Designing a nanobody against a bacterial ubiquitin Mut7-C domain-containing protein

The target is a bacterial ubiquitin Mut7-C domain-containing protein, possibly a single domain of it: MLSFKRVRAVRVHLRGPRRETLELAGRRTVAQVLAELGIDPGTVLVIRGDELLTPDVVLGAEDEVEVRPVVSGG

The starting nanobody, numbered sequentially along its chain, is: QVQLVESGGGLVRTGGSLRLSCAASGSGISLYFRKWYRQAPGLQREWIATILPSGQVVYASSVEGRFTGSRENEETVYLYLNNLEPEDTAVYYCEVTRWGRDLSYWGQGTQVTVSS

Computed backbone of the complex, before any changes:
């Protein structure tokens, strides 16, 4: 566990059509994360802990976010 | 079934510019995201820009301000590379995809070489 050699990334938990966890190195803003992943920002919510994030929020190393479809209650 | 061709790479001096092209065809192609990546020898592929179906472009911080993406039409997008440095040397790839990532298509890439 403690032997991770390159864990300096944003961890992204996708909760949409596929449930998936990804690590993205060097990502800056929420908008950039969504653009890299090919996700329409108008279709999802991005959440860090209990906070809903806006597209301009900067994510740093060790940040962890959840990406959920807007209509995921179903 | 989507077909993709990248082109426009070449050899250029530091400070120079190039225009890369990505031509894609297939049913519904205008609804897909068009993404640019690059890969230098021995390194992991790096995302550099995404052109949304709307035409909006989002850049990685490493290239923002130097690279400009645009959509010519439904099939063709460009990536303008300005103020090139030797560390920009890589094979540049175009990817077509949409959310869900169950459909992803790549081209063969175009080589960009920046000499000092």
């Amino acid at each position: 566990m403690l032997s991770f050699k390159r864990v300096r990334a944003v961890r992204v938990h996708l909760r949409g059509p596929r449930r998936e966890t990804l690590e993205l190195a060097g990502r800056r803003t929420v908008a950039q994360v969504l653009a890299e992943l090919g996700i329409d920002p108008g279709t999802v919510l991005v959440i860090r802990g209990d906070e809903l994030l806006t597209p301009d929020v900067v994510l740093g190393a060790e940040d962890e976010v959840e990406v959920r479809p807007v209509v995921s209650g179903g | 079934q989507v077909q993709l061709v990248e082109s426009g790479g070449g050899l250029v001096r530091t400070g120079g510019s190039l225009r890369l092209s990505c031509a894609a065809s297939g049913s519904g192609i205008s609804l897909y995201f068009r993404k640019w990546y690059r890969q230098a020898p021995g390194l992991q592929r790096e995302w550099i820009a995404t052109i949304l179906p709307s035409g909006q472009v989002v850049y990685a911080s490493s290239v923002e301000g130097r690279f400009t993406g645009s959509r010519e039409n439904e099939e063709t997008v460009y990536l303008y590379l300005n103020n090139l440095e030797p560390e920009d040397t890589a094979v540049y790839y175009c990817e077509v995809t949409r959310w869900g990532r169950d459909l992803s298509y790549w081209g063969q890439g175009t080589q960009v070489t920046v000499s000092s």

None of these binders has been made or tested, and all structures and binding effects are computed predictions.

Arg101, in the nanobody's CDR3, only grazes the target's Leu22 and Leu37. How does R101L compare with the starting design, our first reference? It probably matches it. Leucine makes no lasting contact with the target, and the arginine seems to contribute too little in this pose to be missed.

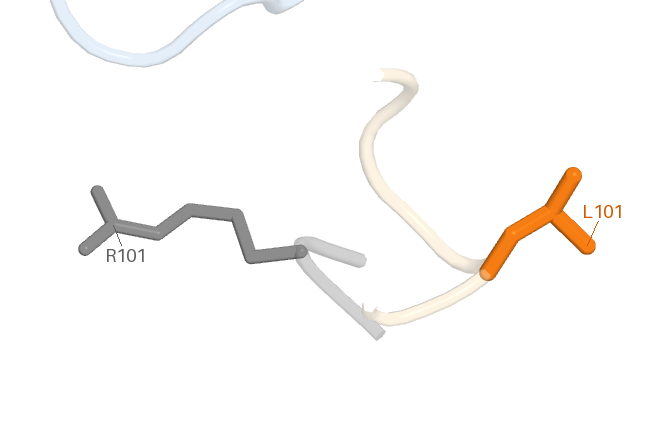
R101L, with the old binder laid onto the new pose and no target residue close enough to draw; close-ups show old side chains in gray, new ones in orange and target residues in blue. Only one of the repeated predictions is pictured each time, with dashes for its possible hydrogen bonds; the text goes by what most predictions agree on, which may be fewer bonds.

Thr50, in CDR2, rests against Ala35 in a target helix and hydrogen bonds to its backbone. Should we expect binding to suffer, hold or gain with T50I? It is predicted to worsen. The design has no reliable pose, so its contacts are unknown, but isoleucine lacks the hydroxyl for that bond and probably crowds the helix.

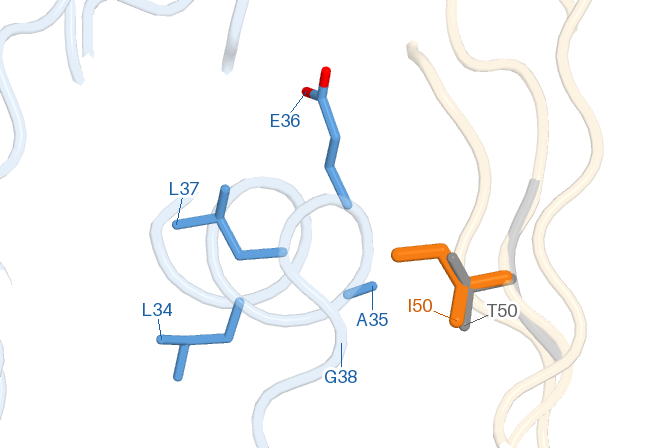
T50I laid onto the earlier design's pose, beside target residues Leu34 to Gly38.

Leu52 in CDR2 and Gly100 in CDR3 brush the target's Pro41 and Pro17, respectively. Does L52R/G100N make the nanobody stick better? No, predicted binding is weaker, and no clear pose emerges. Both mutations put larger, more polar side chains near prolines, which offer little hydrogen bonding in return, but either one could be responsible.

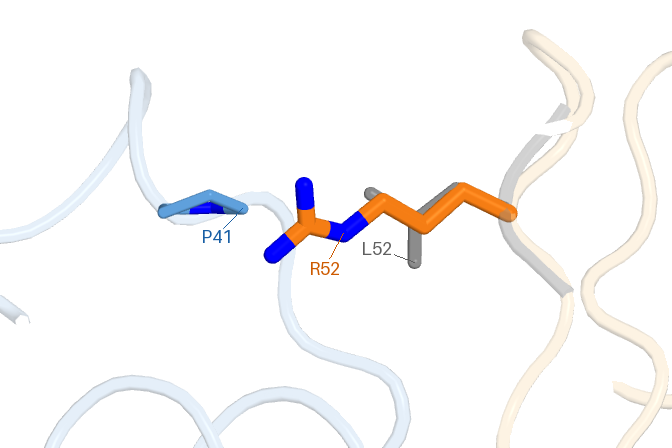
L52R laid onto the earlier design's pose, near the target's Pro41.

Trp99, in CDR3, lies against the target's Gly16, Pro17, Ile39 and Val44, while Arg101 hardly makes contact. Which should bind more tightly, W99I/R101E or the reference? The reference, by a wide predicted margin. The double mutant cannot be placed with confidence. Losing a broad ring from a nonpolar patch is a plausible cause, although the charge reversal at 101 may also contribute.

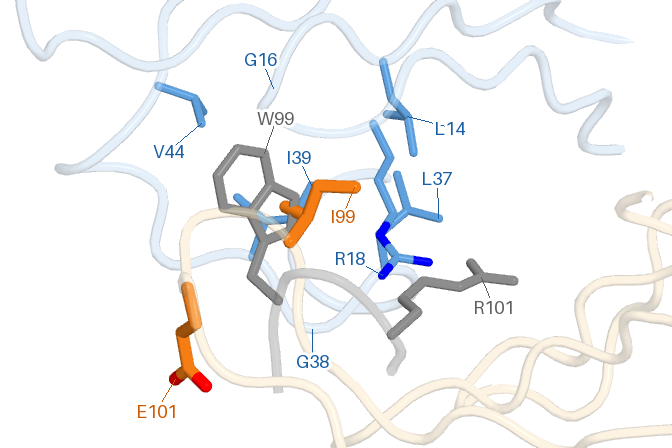
W99I/R101E, with the target's Leu14, Gly16, Arg18, Leu37, Gly38, Ile39 and Val44.

Val58, in CDR2, packs against Gln32 and Ala35 of the target helix. Is V58S predicted to be an improvement? No, it is a step backward, and the pose becomes uncertain. Valine's methyl groups probably cover this face of the helix in a way that the smaller, polar serine cannot.

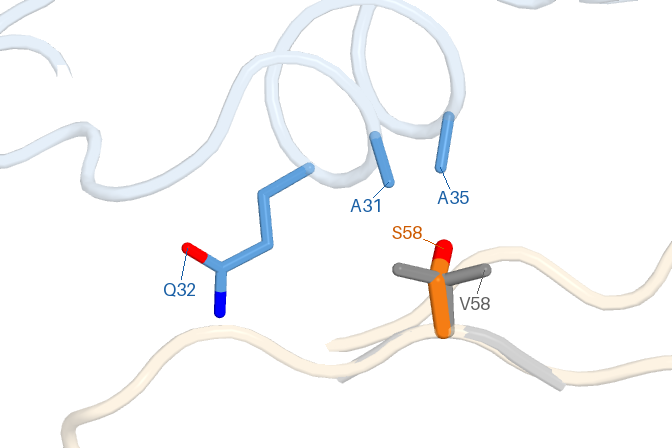
V58S laid onto the earlier design's pose, with the target's Ala31, Gln32 and Ala35.

The nanobody's Gly100 has no side chain and only skims the target's Pro17. How does G100L measure up to the reference? The two probably bind about equally well. Leucine packs against the target's Thr43 and Pro69, yet this brings no net gain, perhaps because accommodating its bulk costs as much as the contacts return.

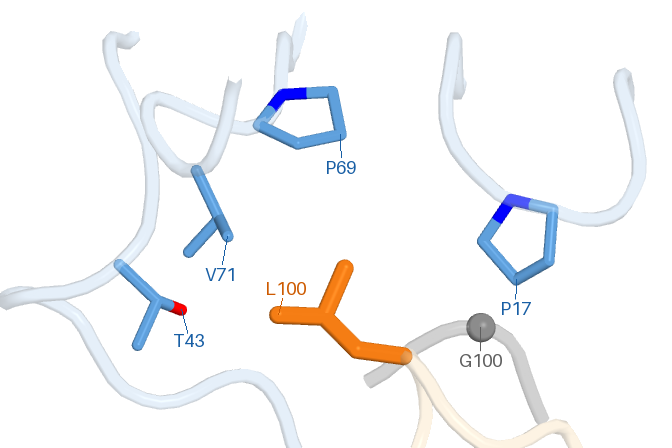
G100L, with the old binder laid onto the new pose, near the target's Pro17, Thr43, Pro69 and Val71.

Phe33, in CDR1, covers the target loop formed by Gly38, Ile39 and Asp40. What should we expect F33I to do to binding? It is predicted to weaken it, and the design has no dependable pose. Isoleucine is still hydrophobic, but it branches right next to the backbone, a shape that may fit poorly against this loop.

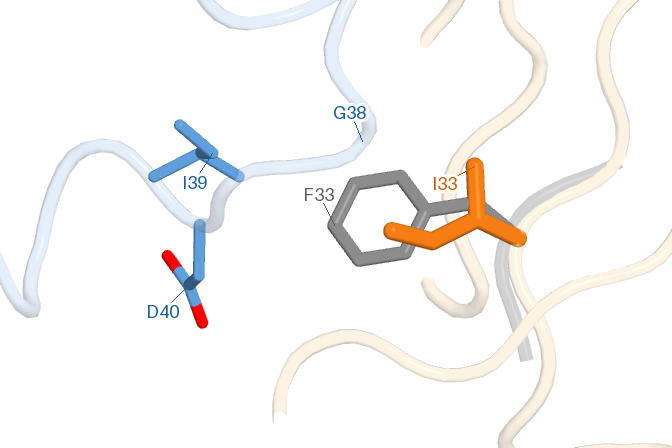
F33I laid onto the earlier design's pose, against the target's Gly38, Ile39 and Asp40.

The nanobody's Lys35, in CDR1, hydrogen bonds to the backbone of the target's Glu36. Does K35L tighten the interaction? No, the modelled binding gets worse, and the placement is unreliable. Carbonyls at the end of a helix welcome a positively charged donor, and leucine would leave this one without its partner.

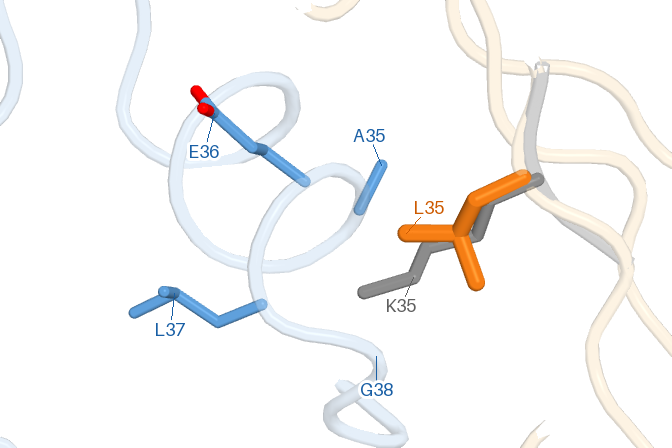
K35L laid onto the earlier design's pose, with target residues Ala35 to Gly38.

Gly100 of the nanobody still makes only its faint contact with the target's Pro17. Between G100A and the reference, which should bind more tightly? The prediction favors G100A. Ala100 packs against the target's Ile39, and its backbone hydrogen bonds to Arg18 and to the backbone of Gly38. The neighboring Arg101 also gains a main-chain bond with the target's Leu37. A single methyl may steady CDR3 without the bulk of leucine. This design becomes the reference.

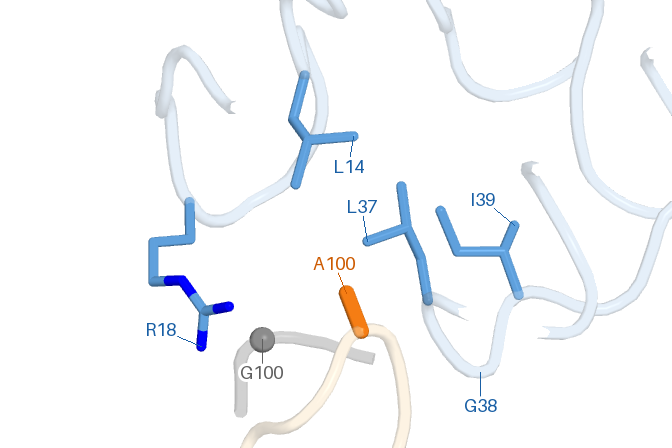
G100A, with the old binder laid onto the new pose, among the target's Leu14, Arg18, Leu37, Gly38 and Ile39.

In this reference, the nanobody's Phe33 covers the target's Gly38 to Asp40, and Arg101 has its main-chain bond with Leu37. Is F33L/R101L expected to be an improvement? Yes, it is predicted to bind better. Leu33 keeps all three loop contacts, while Leu101 makes no stable contact and Ala100 loses its bond to Gly38. Elsewhere, the nanobody's Lys35 and Thr97 now pack against Gly38, and Trp99 reaches the target's Leu14.

Leucine branches farther from the backbone than isoleucine and is smaller than phenylalanine, so it may let the surfaces settle closer. R101L alone made little difference, but that was before Ala100 was present, so neither mutation can take sole credit. Both are carried forward in the new reference.

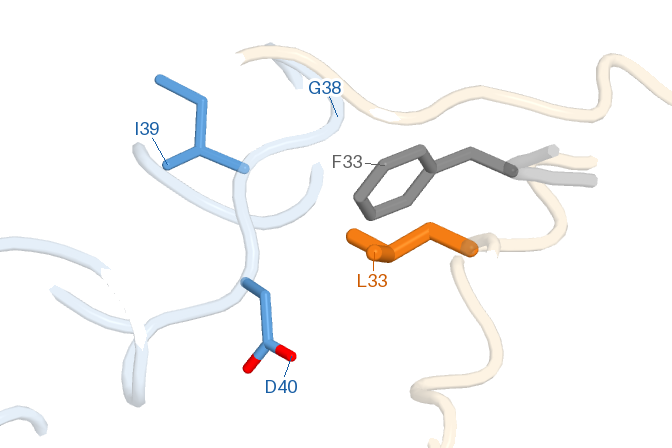
F33L, against the target's Gly38, Ile39 and Asp40.

The nanobody's Thr50 continues to touch the target's Ala35 and bond to its backbone. How does T50S fare against the reference? It probably outperforms it. Serine keeps both interactions. The nanobody's Pro53 now packs against Asp40 in place of Leu33, and Thr97 trades its packing on Gly38 for a hydrogen bond to that residue's backbone, while Lys35 loses its Gly38 contact. Dropping a methyl while keeping the hydroxyl seems to ease a tight fit. The reference now carries F33L/T50S/G100A/R101L.

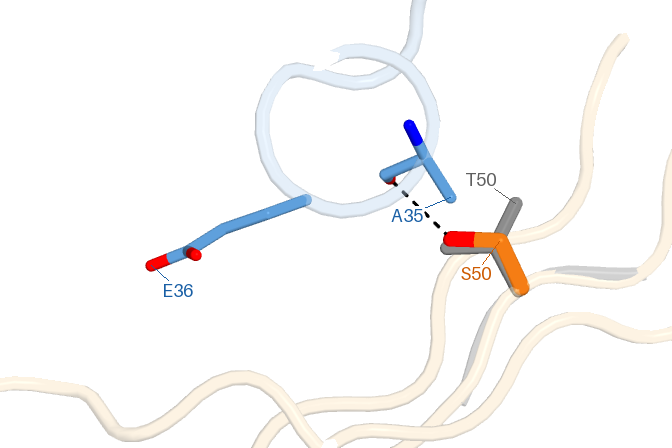
T50S, beside the target's Ala35 and Glu36.

Ser50 now supplies the nanobody's hydrogen bond and packing at the target's Ala35. Would S50V harm binding, help it or leave it alone? Binding is predicted to fall sharply, with no trustworthy pose. Valine has roughly threonine's shape without its hydroxyl, so it probably restores the crowding while also removing the bond.

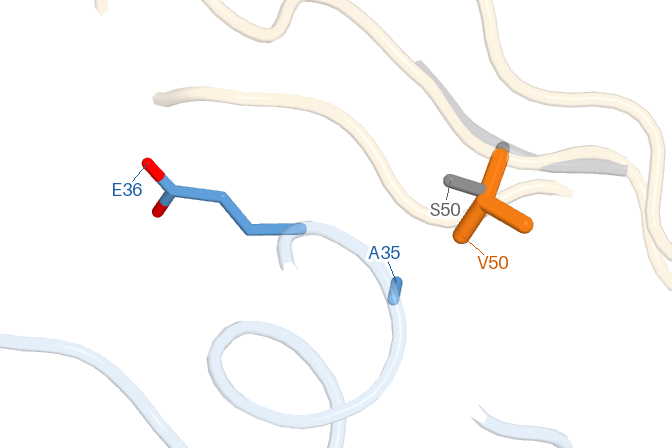
S50V laid onto the earlier design's pose, beside the target's Ala35 and Glu36.

The nanobody's Trp99 now spans the target's Leu14, Gly16, Ile39, Val44, Val67 and Pro69. Does W99L give a firmer hold? No, predicted binding is far worse, and the design finds no convincing pose. This time position 99 changes alone, which suggests that being hydrophobic is not enough. Leucine is probably too small to fill the patch that the indole ring covers.

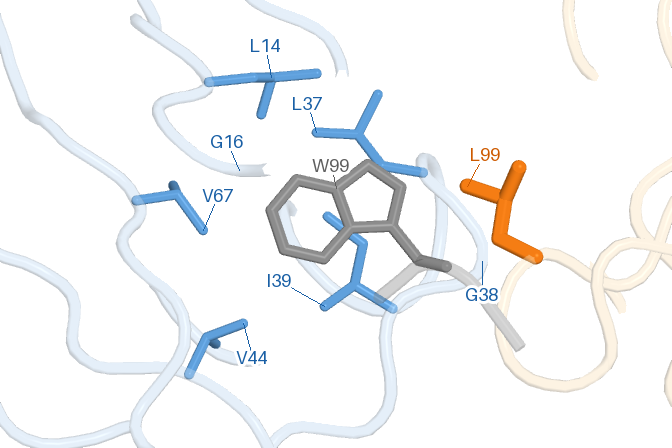
W99L, among the target's Leu14, Gly16, Leu37, Gly38, Ile39, Val44 and Val67.

The hydroxyl of the nanobody's Ser50 bonds to the backbone of the target's Ala35. Which is the tighter predicted binder, S50N or the reference? The reference, by a long way. The mutant's pose is unresolved. Asparagine can donate a hydrogen bond, but its longer, wider amide probably cannot do so in the space that suits serine.

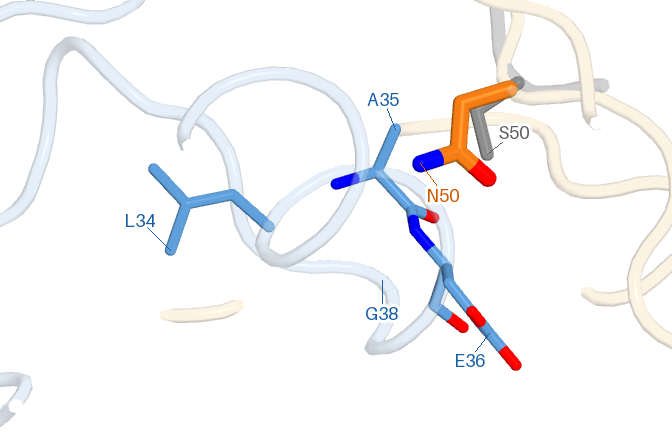
S50N laid onto the earlier design's pose, with the target's Leu34, Ala35, Glu36 and Gly38.

Ser50 of the nanobody sits directly against the target helix, touching and bonding to Ala35. Is S50R predicted to improve on it? No, it is a large step backward, again without a reliable pose. The target's acidic Glu36 is nearby, but any attraction is probably outweighed by the difficulty of fitting so long a side chain between the proteins.

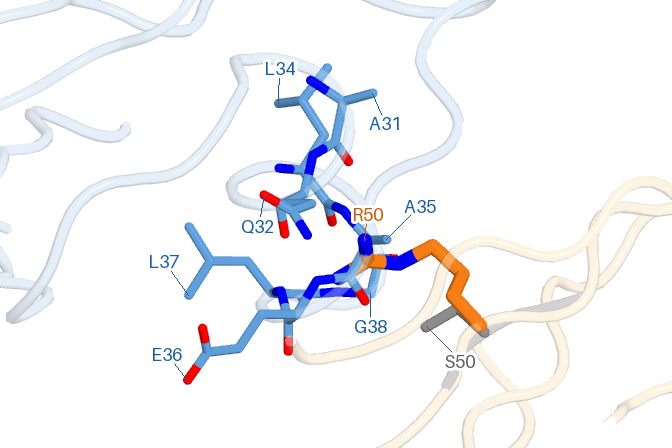
S50R laid onto the earlier design's pose, with the target's Ala31, Gln32 and Leu34 to Gly38.

The nanobody's Ser50 offers the target's Ala35 both a small packing surface and a hydrogen bond. Where does S50A stand relative to the reference? It probably underperforms it. Alanine still packs against Ala35, but the bond is gone, as is the one from the nanobody's Thr97 to Gly38. Trp47 loses contact with the target's Gln32, and Trp99 with Val67. Leu33 regains Asp40, and Lys35 and Thr97 again pack against Gly38. The loss is milder than with valine, asparagine or arginine, suggesting that small size preserves the fit and the hydroxyl adds to it.

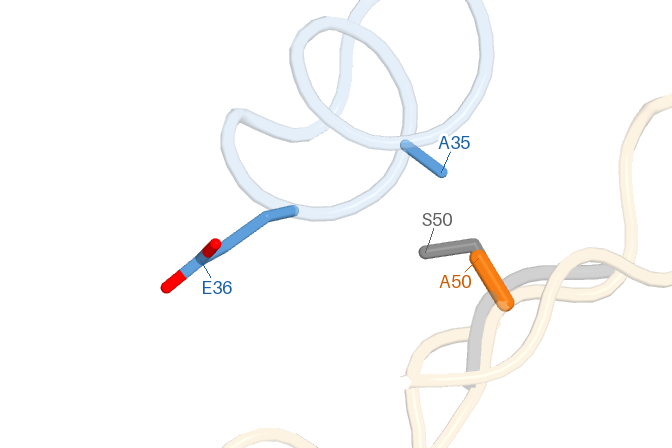
S50A, beside the target's Ala35 and Glu36.

The best design overall carries F33L/T50S/G100A/R101L. It is predicted to bind far better than the starting nanobody, although its modelled interface is only moderately certain. Its sequence is: QVQLVESGGGLVRTGGSLRLSCAASGSGISLYLRKWYRQAPGLQREWIASILPSGQVVYASSVEGRFTGSRENEETVYLYLNNLEPEDTAVYYCEVTRWALDLSYWGQGTQVTVSS

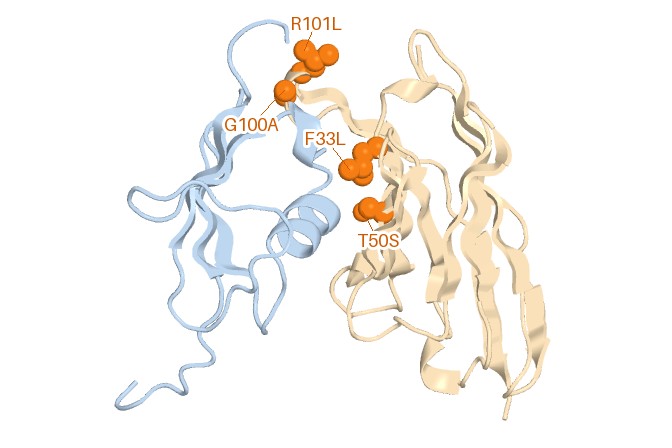
The whole final complex, with the target in pale blue, the nanobody in pale orange and the side chains that differ from the start as orange spheres.

Against this target, the predictions favor a binder that grips the helix around Ala35, the loop that follows it and the adjacent nonpolar patch. At the helix, binder position 50 does best with a small hydroxyl-bearing side chain, serine ahead of threonine. Lys35 donates a bond to the backbone of the target's Glu36, and Val58 supplies nonpolar packing on Gln32 and Ala35. The framework's Trp47 and the backbone of Tyr59 also hold this helix, though neither was varied.

Over the target loop, Leu33 packs against Gly38 and Ile39, having been favored together with Leu101, which makes no steady contact. The binder's Thr97 bonds to the backbone of Gly38, while Leu52 and Pro53 rest on Pro41 and Asp40. The nonpolar patch around the target's Leu14, Ile39, Val44 and Val67 appears to need the broad ring of Trp99. Next to it, the small Ala100 is preferred and ends up against the target's Pro69, and the binder's unchanged Asp102 forms a salt bridge with Arg18.

The predictions argue against added bulk or a missing hydroxyl at binder position 50, a smaller aliphatic residue at 99, isoleucine at 33, leucine at 35, serine at 58, and the pairing of Arg52 with Asn100. On this surface they favor a close fit and satisfied target backbone groups over simply adding hydrophobic contact.